Mutations in a minibinder against a ToxN/AbiQ family toxin

The target is a bacterial ToxN/AbiQ family toxin from a type III toxin-antitoxin system.

Target sequence: MKFYNIKDEYINYLKKYDAKVADNKKGKRPYVGVVLEIEGIKYYTPFTLPKEKHRKMKNTKDFRKINQGIYGAINFNNMIPVVDSALLLIDIDAMEDSKYQRLLQNQYKCIKADREQIQLTAKRLRDTLFKKNEQLNGNDRRIKERCCDLSLLEEVSKHYDNH

Starting binder sequence: MSYYYDNLTPEQRKRHDRLEALVELILEDLKNIPKDNYDLAEAIAKHYYENPKEKYKKAAGELLDSPPITADEILFVLMSND

Modelled complex:
Amino acid sequence: MKFYNIKDEYINYLKKYDAKVADNKKGKRPYVGVVLEIEGIKYYTPFTLPKEKHRKMKNTKDFRKINQGIYGAINFNNMIPVVDSALLLIDIDAMEDSKYQRLLQNQYKCIKADREQIQLTAKRLRDTLFKKNEQLNGNDRRIKERCCDLSLLEEVSKHYDNH
Amino acid sequence: MSYYYDNLTPEQRKRHDRLEALVELILEDLKNIPKDNYDLAEAIAKHYYENPKEKYKKAAGELLDSPPITADEILFVLMSND
Repeated sequence: MKFYNIKDEYINYLKKYDAKVADNKKGKRPYVGVVLEIEGIKYYTPFTLPKEKHRKMKNTKDFRKINQGIYGAINFNNMIPVVDSALLLIDIDAMEDSKYQRLLQNQYKCIKADREQIQLTAKRLRDTLFKKNEQLNGNDRRIKERCCDLSLLEEVSKHYDNH
Repeated sequence: MSYYYDNLTPEQRKRHDRLEALVELILEDLKNIPKDNYDLAEAIAKHYYENPKEKYKKAAGELLDSPPITADEILFVLMSND
């Protein structure tokens, strides 16, 4: 797993189909991936700057704290499939903003140590979101309502390079 | 329904910003943190209405009087990565 920015063109393409796709912050929103690969489809998940709220929140199917929230959280509710052509590798060591560089280094160390649980979270979430609505309990239904429509986004992502 | 900050109208953005400030104040005062984030959102909403304080009213302003604050709005603010 590595850190990436995603090209604005690709994010805007996905947002045409699903408004729940996270705003790209002018190409500056950081993503971690590959968190899950299924049949050649590669998933990436945005993560946050730390805020005090993260220390009080709990891990769920669609939300996972980084170092108990000290370094923010991984927003699996905004997990999306991303084609390789849309990825921009973040070179942490080459960053000039030393404060942001240090934050990313700390987040990377924690995420690397938590890799297996992050990958398991991504898989469990996708499995839940692909269930029929009648198979969802009330909590899973709320989770599905706030997450990206992964079945739709998988389908439209396959056509991005020929769009 | 979820709030997507960049797809919000200017008025909805003001409401989101006010609610975010209020949530931060209430989180400082909550003593018992529930086990899941929806229950946390419900606890924050309940605390606001059951524990009137000048600092909460000042943060909320008039924008949060109509419509009333809901647990779903608070959950959206909690889950926001902005």

All structures and binding effects here are computed, not measured, and confirming them would take experiments.

Trial 1. Y4S shrinks a binder loop residue that rests against target A19 and K20. With this mutation, we should see tighter binding. S4 only grazes target D23, and binder I33 shifts from target K56 to K58. The aromatic ring seems dispensable, though the contacts do not clearly explain the gain. Y4S is carried forward.

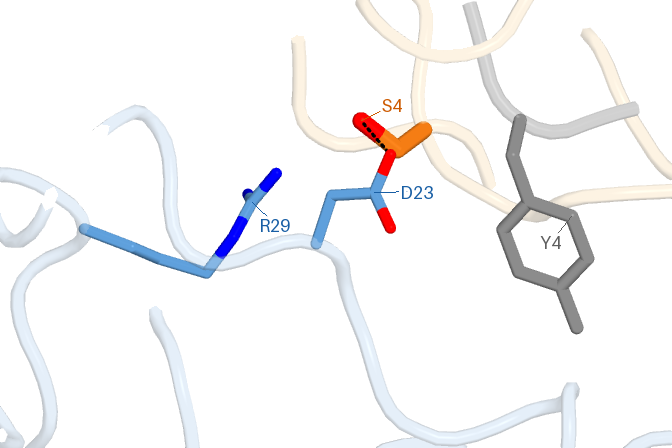
Y4S near target D23 and R29, with the old binder laid onto the new pose (old side chain gray, new one orange, target residues blue). The close-ups each come from a single predicted structure, whose polar contacts are dashed; the description keeps to bonds found in a majority of the models.

Trial 2. E20Q neutralizes a glutamate in binder helix 1 that forms salt bridges with target K51 and K53. In silico, it should leave affinity about the same. Q20 keeps only a faint contact with K51, so these bridges probably contribute little on balance. E20 stays.

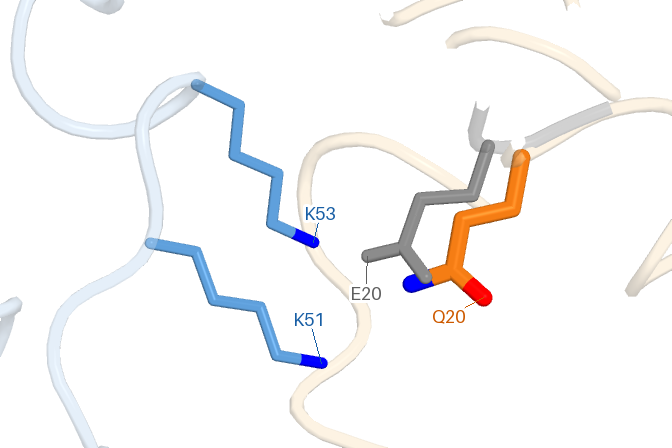
E20Q beside target K51 and K53.

Trial 3. D82E lengthens the binder's last residue, which has a backbone hydrogen bond to target K25 and a salt bridge with target K51. For this variant, we'd expect binding on par with the running best's. E82 loses the hydrogen bond but keeps the bridge, suggesting that either acid suits this basic patch. D82 stays.

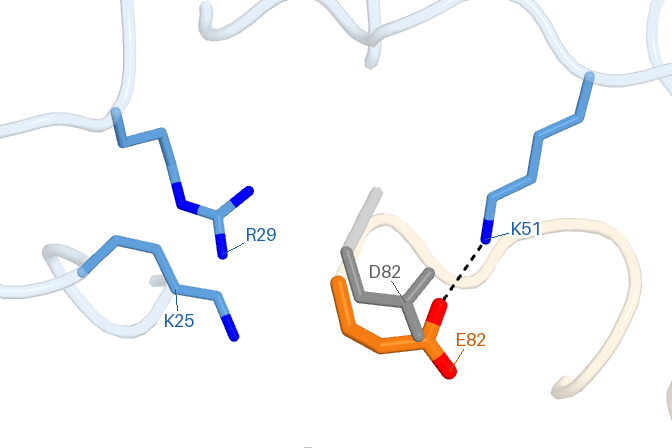
D82E with target K25, R29 and K51.

Trial 4. E20F + M79V replaces the glutamate paired with target K51 and K53, and a helix 4 methionine that lies against target F63 and N77 while its backbone bonds to N75. If we introduce both, the prediction is much looser binding. No reliable pose emerges, and the pair is dropped. Since E20Q is tolerated, lost charge is an unlikely cause; phenylalanine's bulk or valine's shorter reach may be responsible.

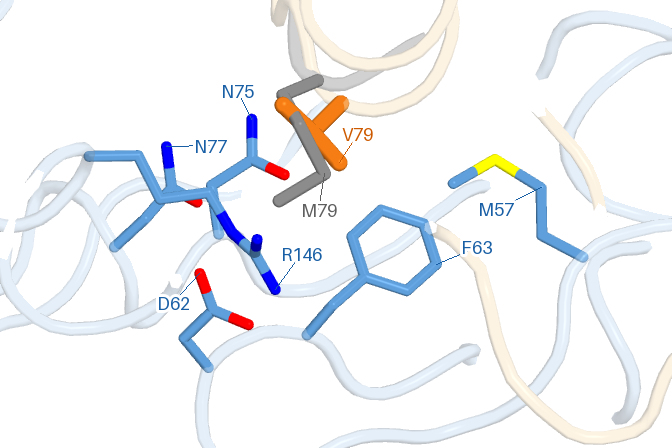
M79V among target M57, F63, N75, N77 and R146.

Trial 5. D6E + L27R changes a loop aspartate at the fringe of target D23 and K25, and a helix 1 leucine lying along target K53 and K56. In silico, the pair should lower affinity sharply. The binder cannot be placed with confidence. An arginine beside two lysines could be repelled, but its effect cannot be separated from D6E's. Neither is kept.

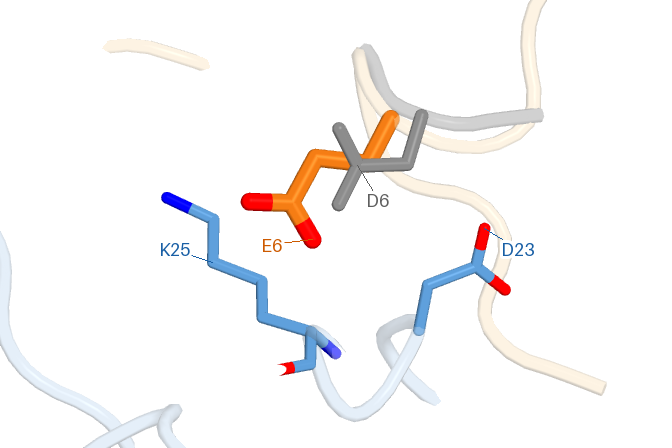
D6E near target D23 and K25, with the variant laid onto the earlier design's pose.

Trial 6. E24D + N32D shortens a helix 1 acid that skims target K51, E52 and K53, and charges a loop residue with no lasting target contact. We'd expect binding to be much stronger than the running best's. Neither aspartate gains a contact, but salt bridges appear from binder D6 to target K25 and from binder E28 to target K56, and binder M79 reaches target R146. Added negative charge may suit this lysine-rich surface, though neither mutation is tested alone. Both are carried forward.

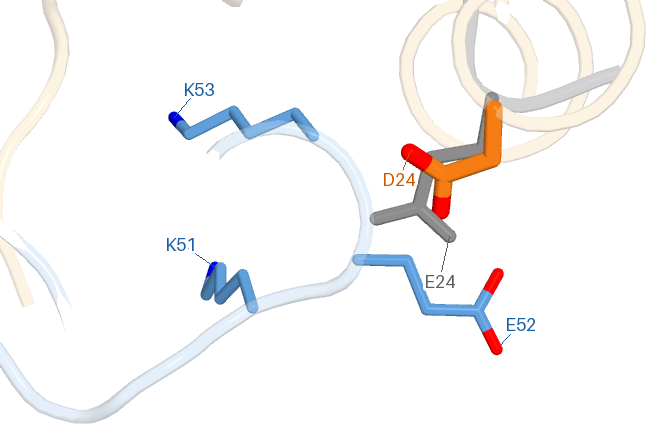
E24D beside target K51, E52 and K53.

Trial 7. N37M + L40P alters binder helix 2, where N37 lightly contacts target M57, T60, F63 and R146, and L40 brushes M57. With these mutations, we should see far looser binding. There is no dependable pose to inspect. Proline may disrupt the helix, and losing the polar amide at 37 could also matter. The running best is unchanged.

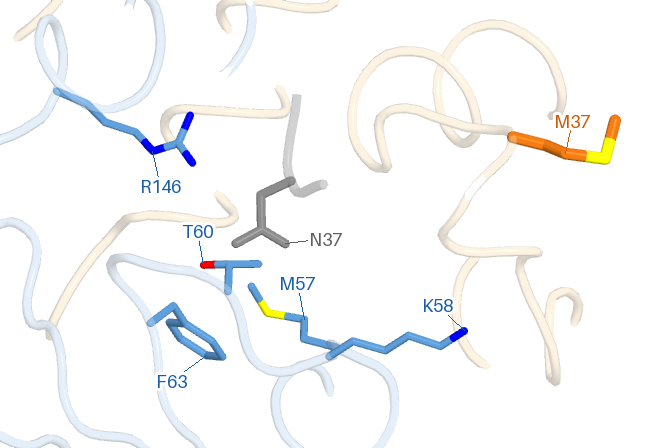
N37M near target M57, T60, F63 and R146, with the variant laid onto the earlier design's pose.

Trial 8. I33P + N81P puts prolines in two binder loops. I33 leans on target K58 and bonds to it through the backbone, while N81 hydrogen-bonds to target R29 and N78 and touches N75. In silico, the pair should lower affinity. P81 keeps the same neighbors, but P33 leaves K58, and the salt bridges of binder D6 and E28 disappear. Proline's rigidity and missing backbone NH may suit one or both loops poorly. Both are discarded.

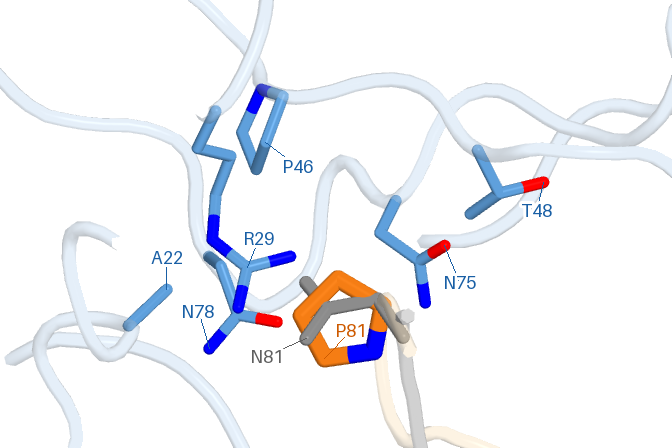
N81P among target R29, T48, N75 and N78.

Trial 9. D6K + N37E reverses a charge that pairs with target K25 but lies near target D23, and acidifies the residue loosely facing target M57, T60, F63 and R146. We'd expect this variant to bind about as well as the running best. K6 settles against D23, while E37 bridges to R146 but approaches the like charge of target D62. Gains and costs may cancel, and neither mutation is kept.

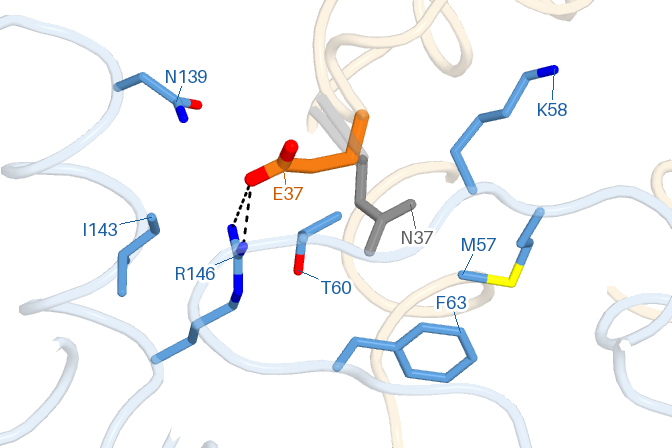
N37E with target M57, T60, F63 and R146.

Trial 10. I33E + N37D places acids at the loop residue holding target K58 and the helix 2 residue near target T60 and R146. If we introduce them, predicted binding becomes much looser. E33 hardly reaches K58, and binder E28 loses its bridge to target K56. D37, like E37, pairs with R146 close to target D62. That resemblance points toward the loss of I33 as the cause, without proving it. The pair is dropped.

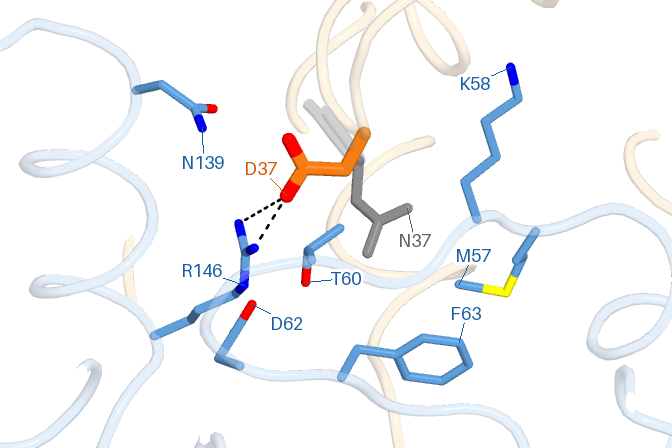
N37D with target T60, D62 and R146.

Trial 11. L75F enlarges a helix 4 residue in marginal contact with target R146. In silico, it should reduce affinity greatly. F75 lies against R146, but binder S4 loses its hydrogen bond to target D23, and binder D6 its bridge to target K25. The ring may shift how the binder sits, at the expense of contacts elsewhere. L75 stays.

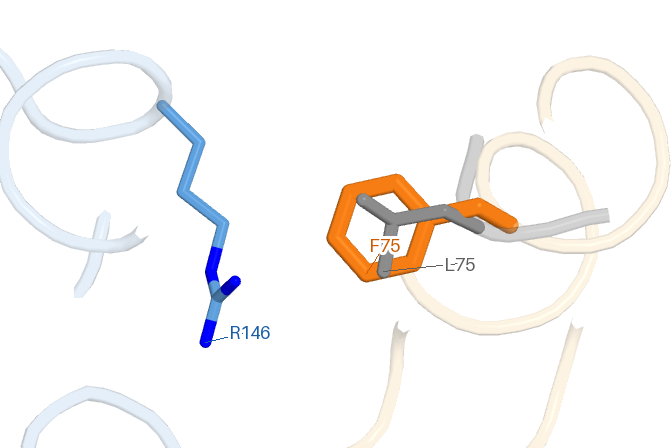
L75F beside target R146.

Trial 12. P34D + M79T replaces a loop proline that grazes target K58, and the methionine nestled against target F63, N77 and R146. We'd expect binding far weaker than the running best's. No trustworthy pose results, and neither mutation is kept. As with M79V, a short, branched side chain may fail to fill the site, although in both trials a second mutation could be responsible.

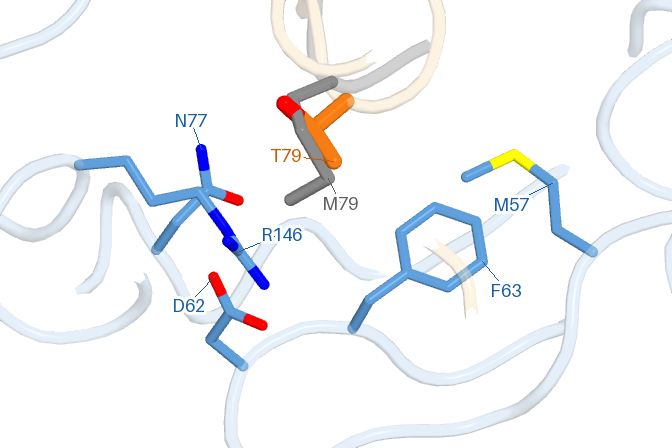
M79T among target M57, F63, N77 and R146.

Trial 13. S4D adds charge to the serine that hydrogen-bonds to target D23. With this mutation, modelled binding holds steady. D4 bonds to the backbone of D23 and bridges to target R29, while binder M79 loses contact with target N75 and R146, possibly offsetting the gain. S4 stays.

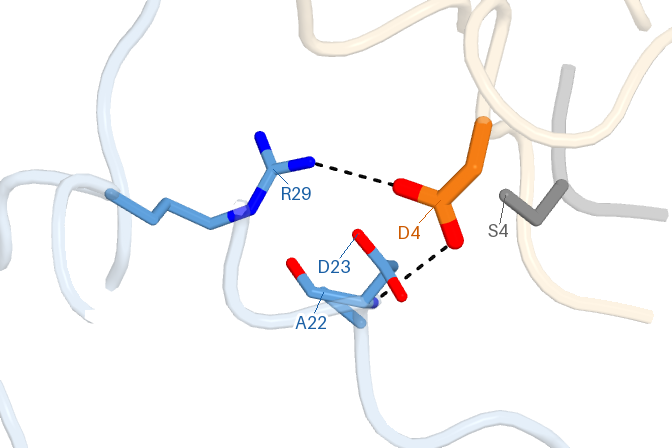
S4D near target A22, D23 and R29.

Trial 14. N37H + D39Q changes two helix 2 residues, the first just reaching target M57, T60, F63 and R146, the second without a stable target contact. In silico, the pair should raise affinity. H37 fits against M57, T60 and F63 and hydrogen-bonds to the backbone of target K58. Binder K35 also meets K58, though binder M79 loses target F63 and N75. Q39 still has no steady partner, so the polar ring is the likelier contributor, but it is not tested alone. Both are carried forward.

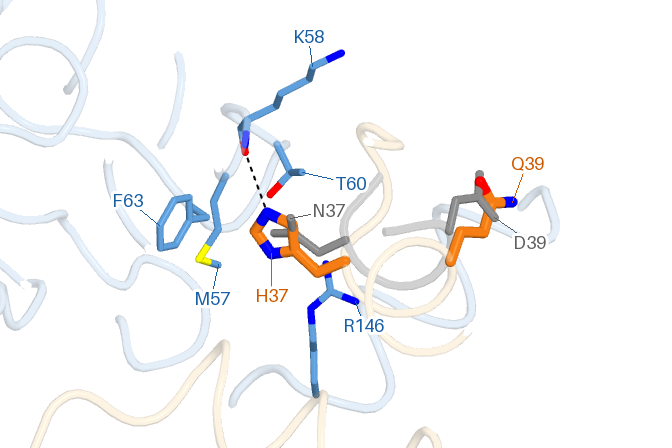
N37H + D39Q with target M57, K58, T60, F63 and R146.

Trial 15. M1T + H37Q changes the binder's first residue, which skims target A19 and K20, and the histidine contacting target M57, K58, T60 and F63. We'd expect binding to match the running best's. T1 only brushes K20, while Q37 keeps the bond to the K58 backbone and rests on target T60 and R146. That bond may matter more than the ring, although binder M79 also regains contacts. Neither mutation is adopted.

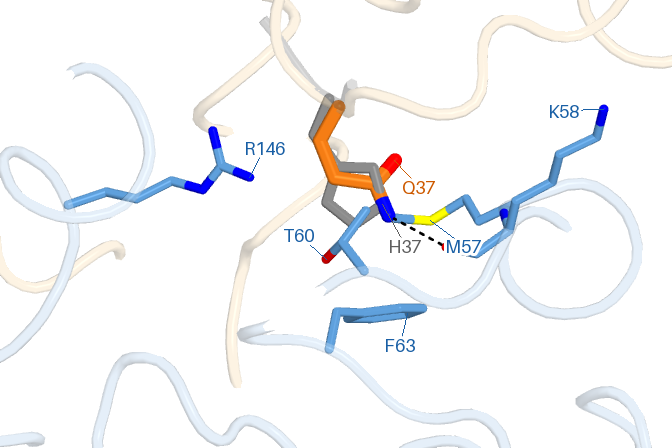
H37Q with target M57, K58, T60, F63 and R146.

The overall best design comes from trial 14 and carries Y4S + E24D + N32D + N37H + D39Q. Its interface is modelled with confidence, and it is predicted to bind much more strongly than the starting binder.

Final binder sequence: MSYSYDNLTPEQRKRHDRLEALVDLILEDLKDIPKDHYQLAEAIAKHYYENPKEKYKKAAGELLDSPPITADEILFVLMSND

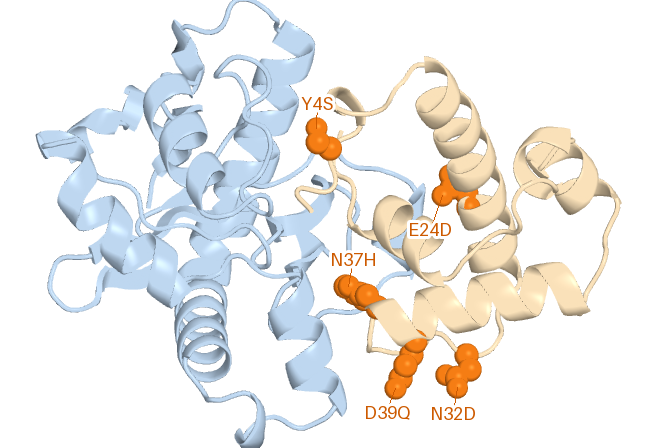
The final complex, with the target pale blue, the binder pale orange and the side chains that differ from the start as orange spheres.

The predictions favor a binder that meets this target's basic surface with acids: D6 at target K25, E20 at target K51, E28 at target K56, and D82 at target K25 and R29. They also favor D24 and D32 together, although neither makes a firm contact. Individual salt bridges can be dispensable, since glutamine serves at binder position 20.

Nonpolar side chains supply much of the modelled packing, with binder L27 on target K53 and K56, I33 on target K58, L78 on target M57, and M79 on target N77. The backbone of binder V77, L78 and S80 holds target K53, and binder N81 bonds to target R29. Binder position 4 does best with serine or aspartate. Position 37 does best, alongside Q39, with histidine or glutamine bonding to the backbone of target K58.

The predictions disfavor phenylalanine at binder position 75. Less certainly, because these mutations come in pairs, they also argue against an aromatic ring at 20, a positive charge at 27, replacing I33, proline within helix 2 and short, branched side chains at 79.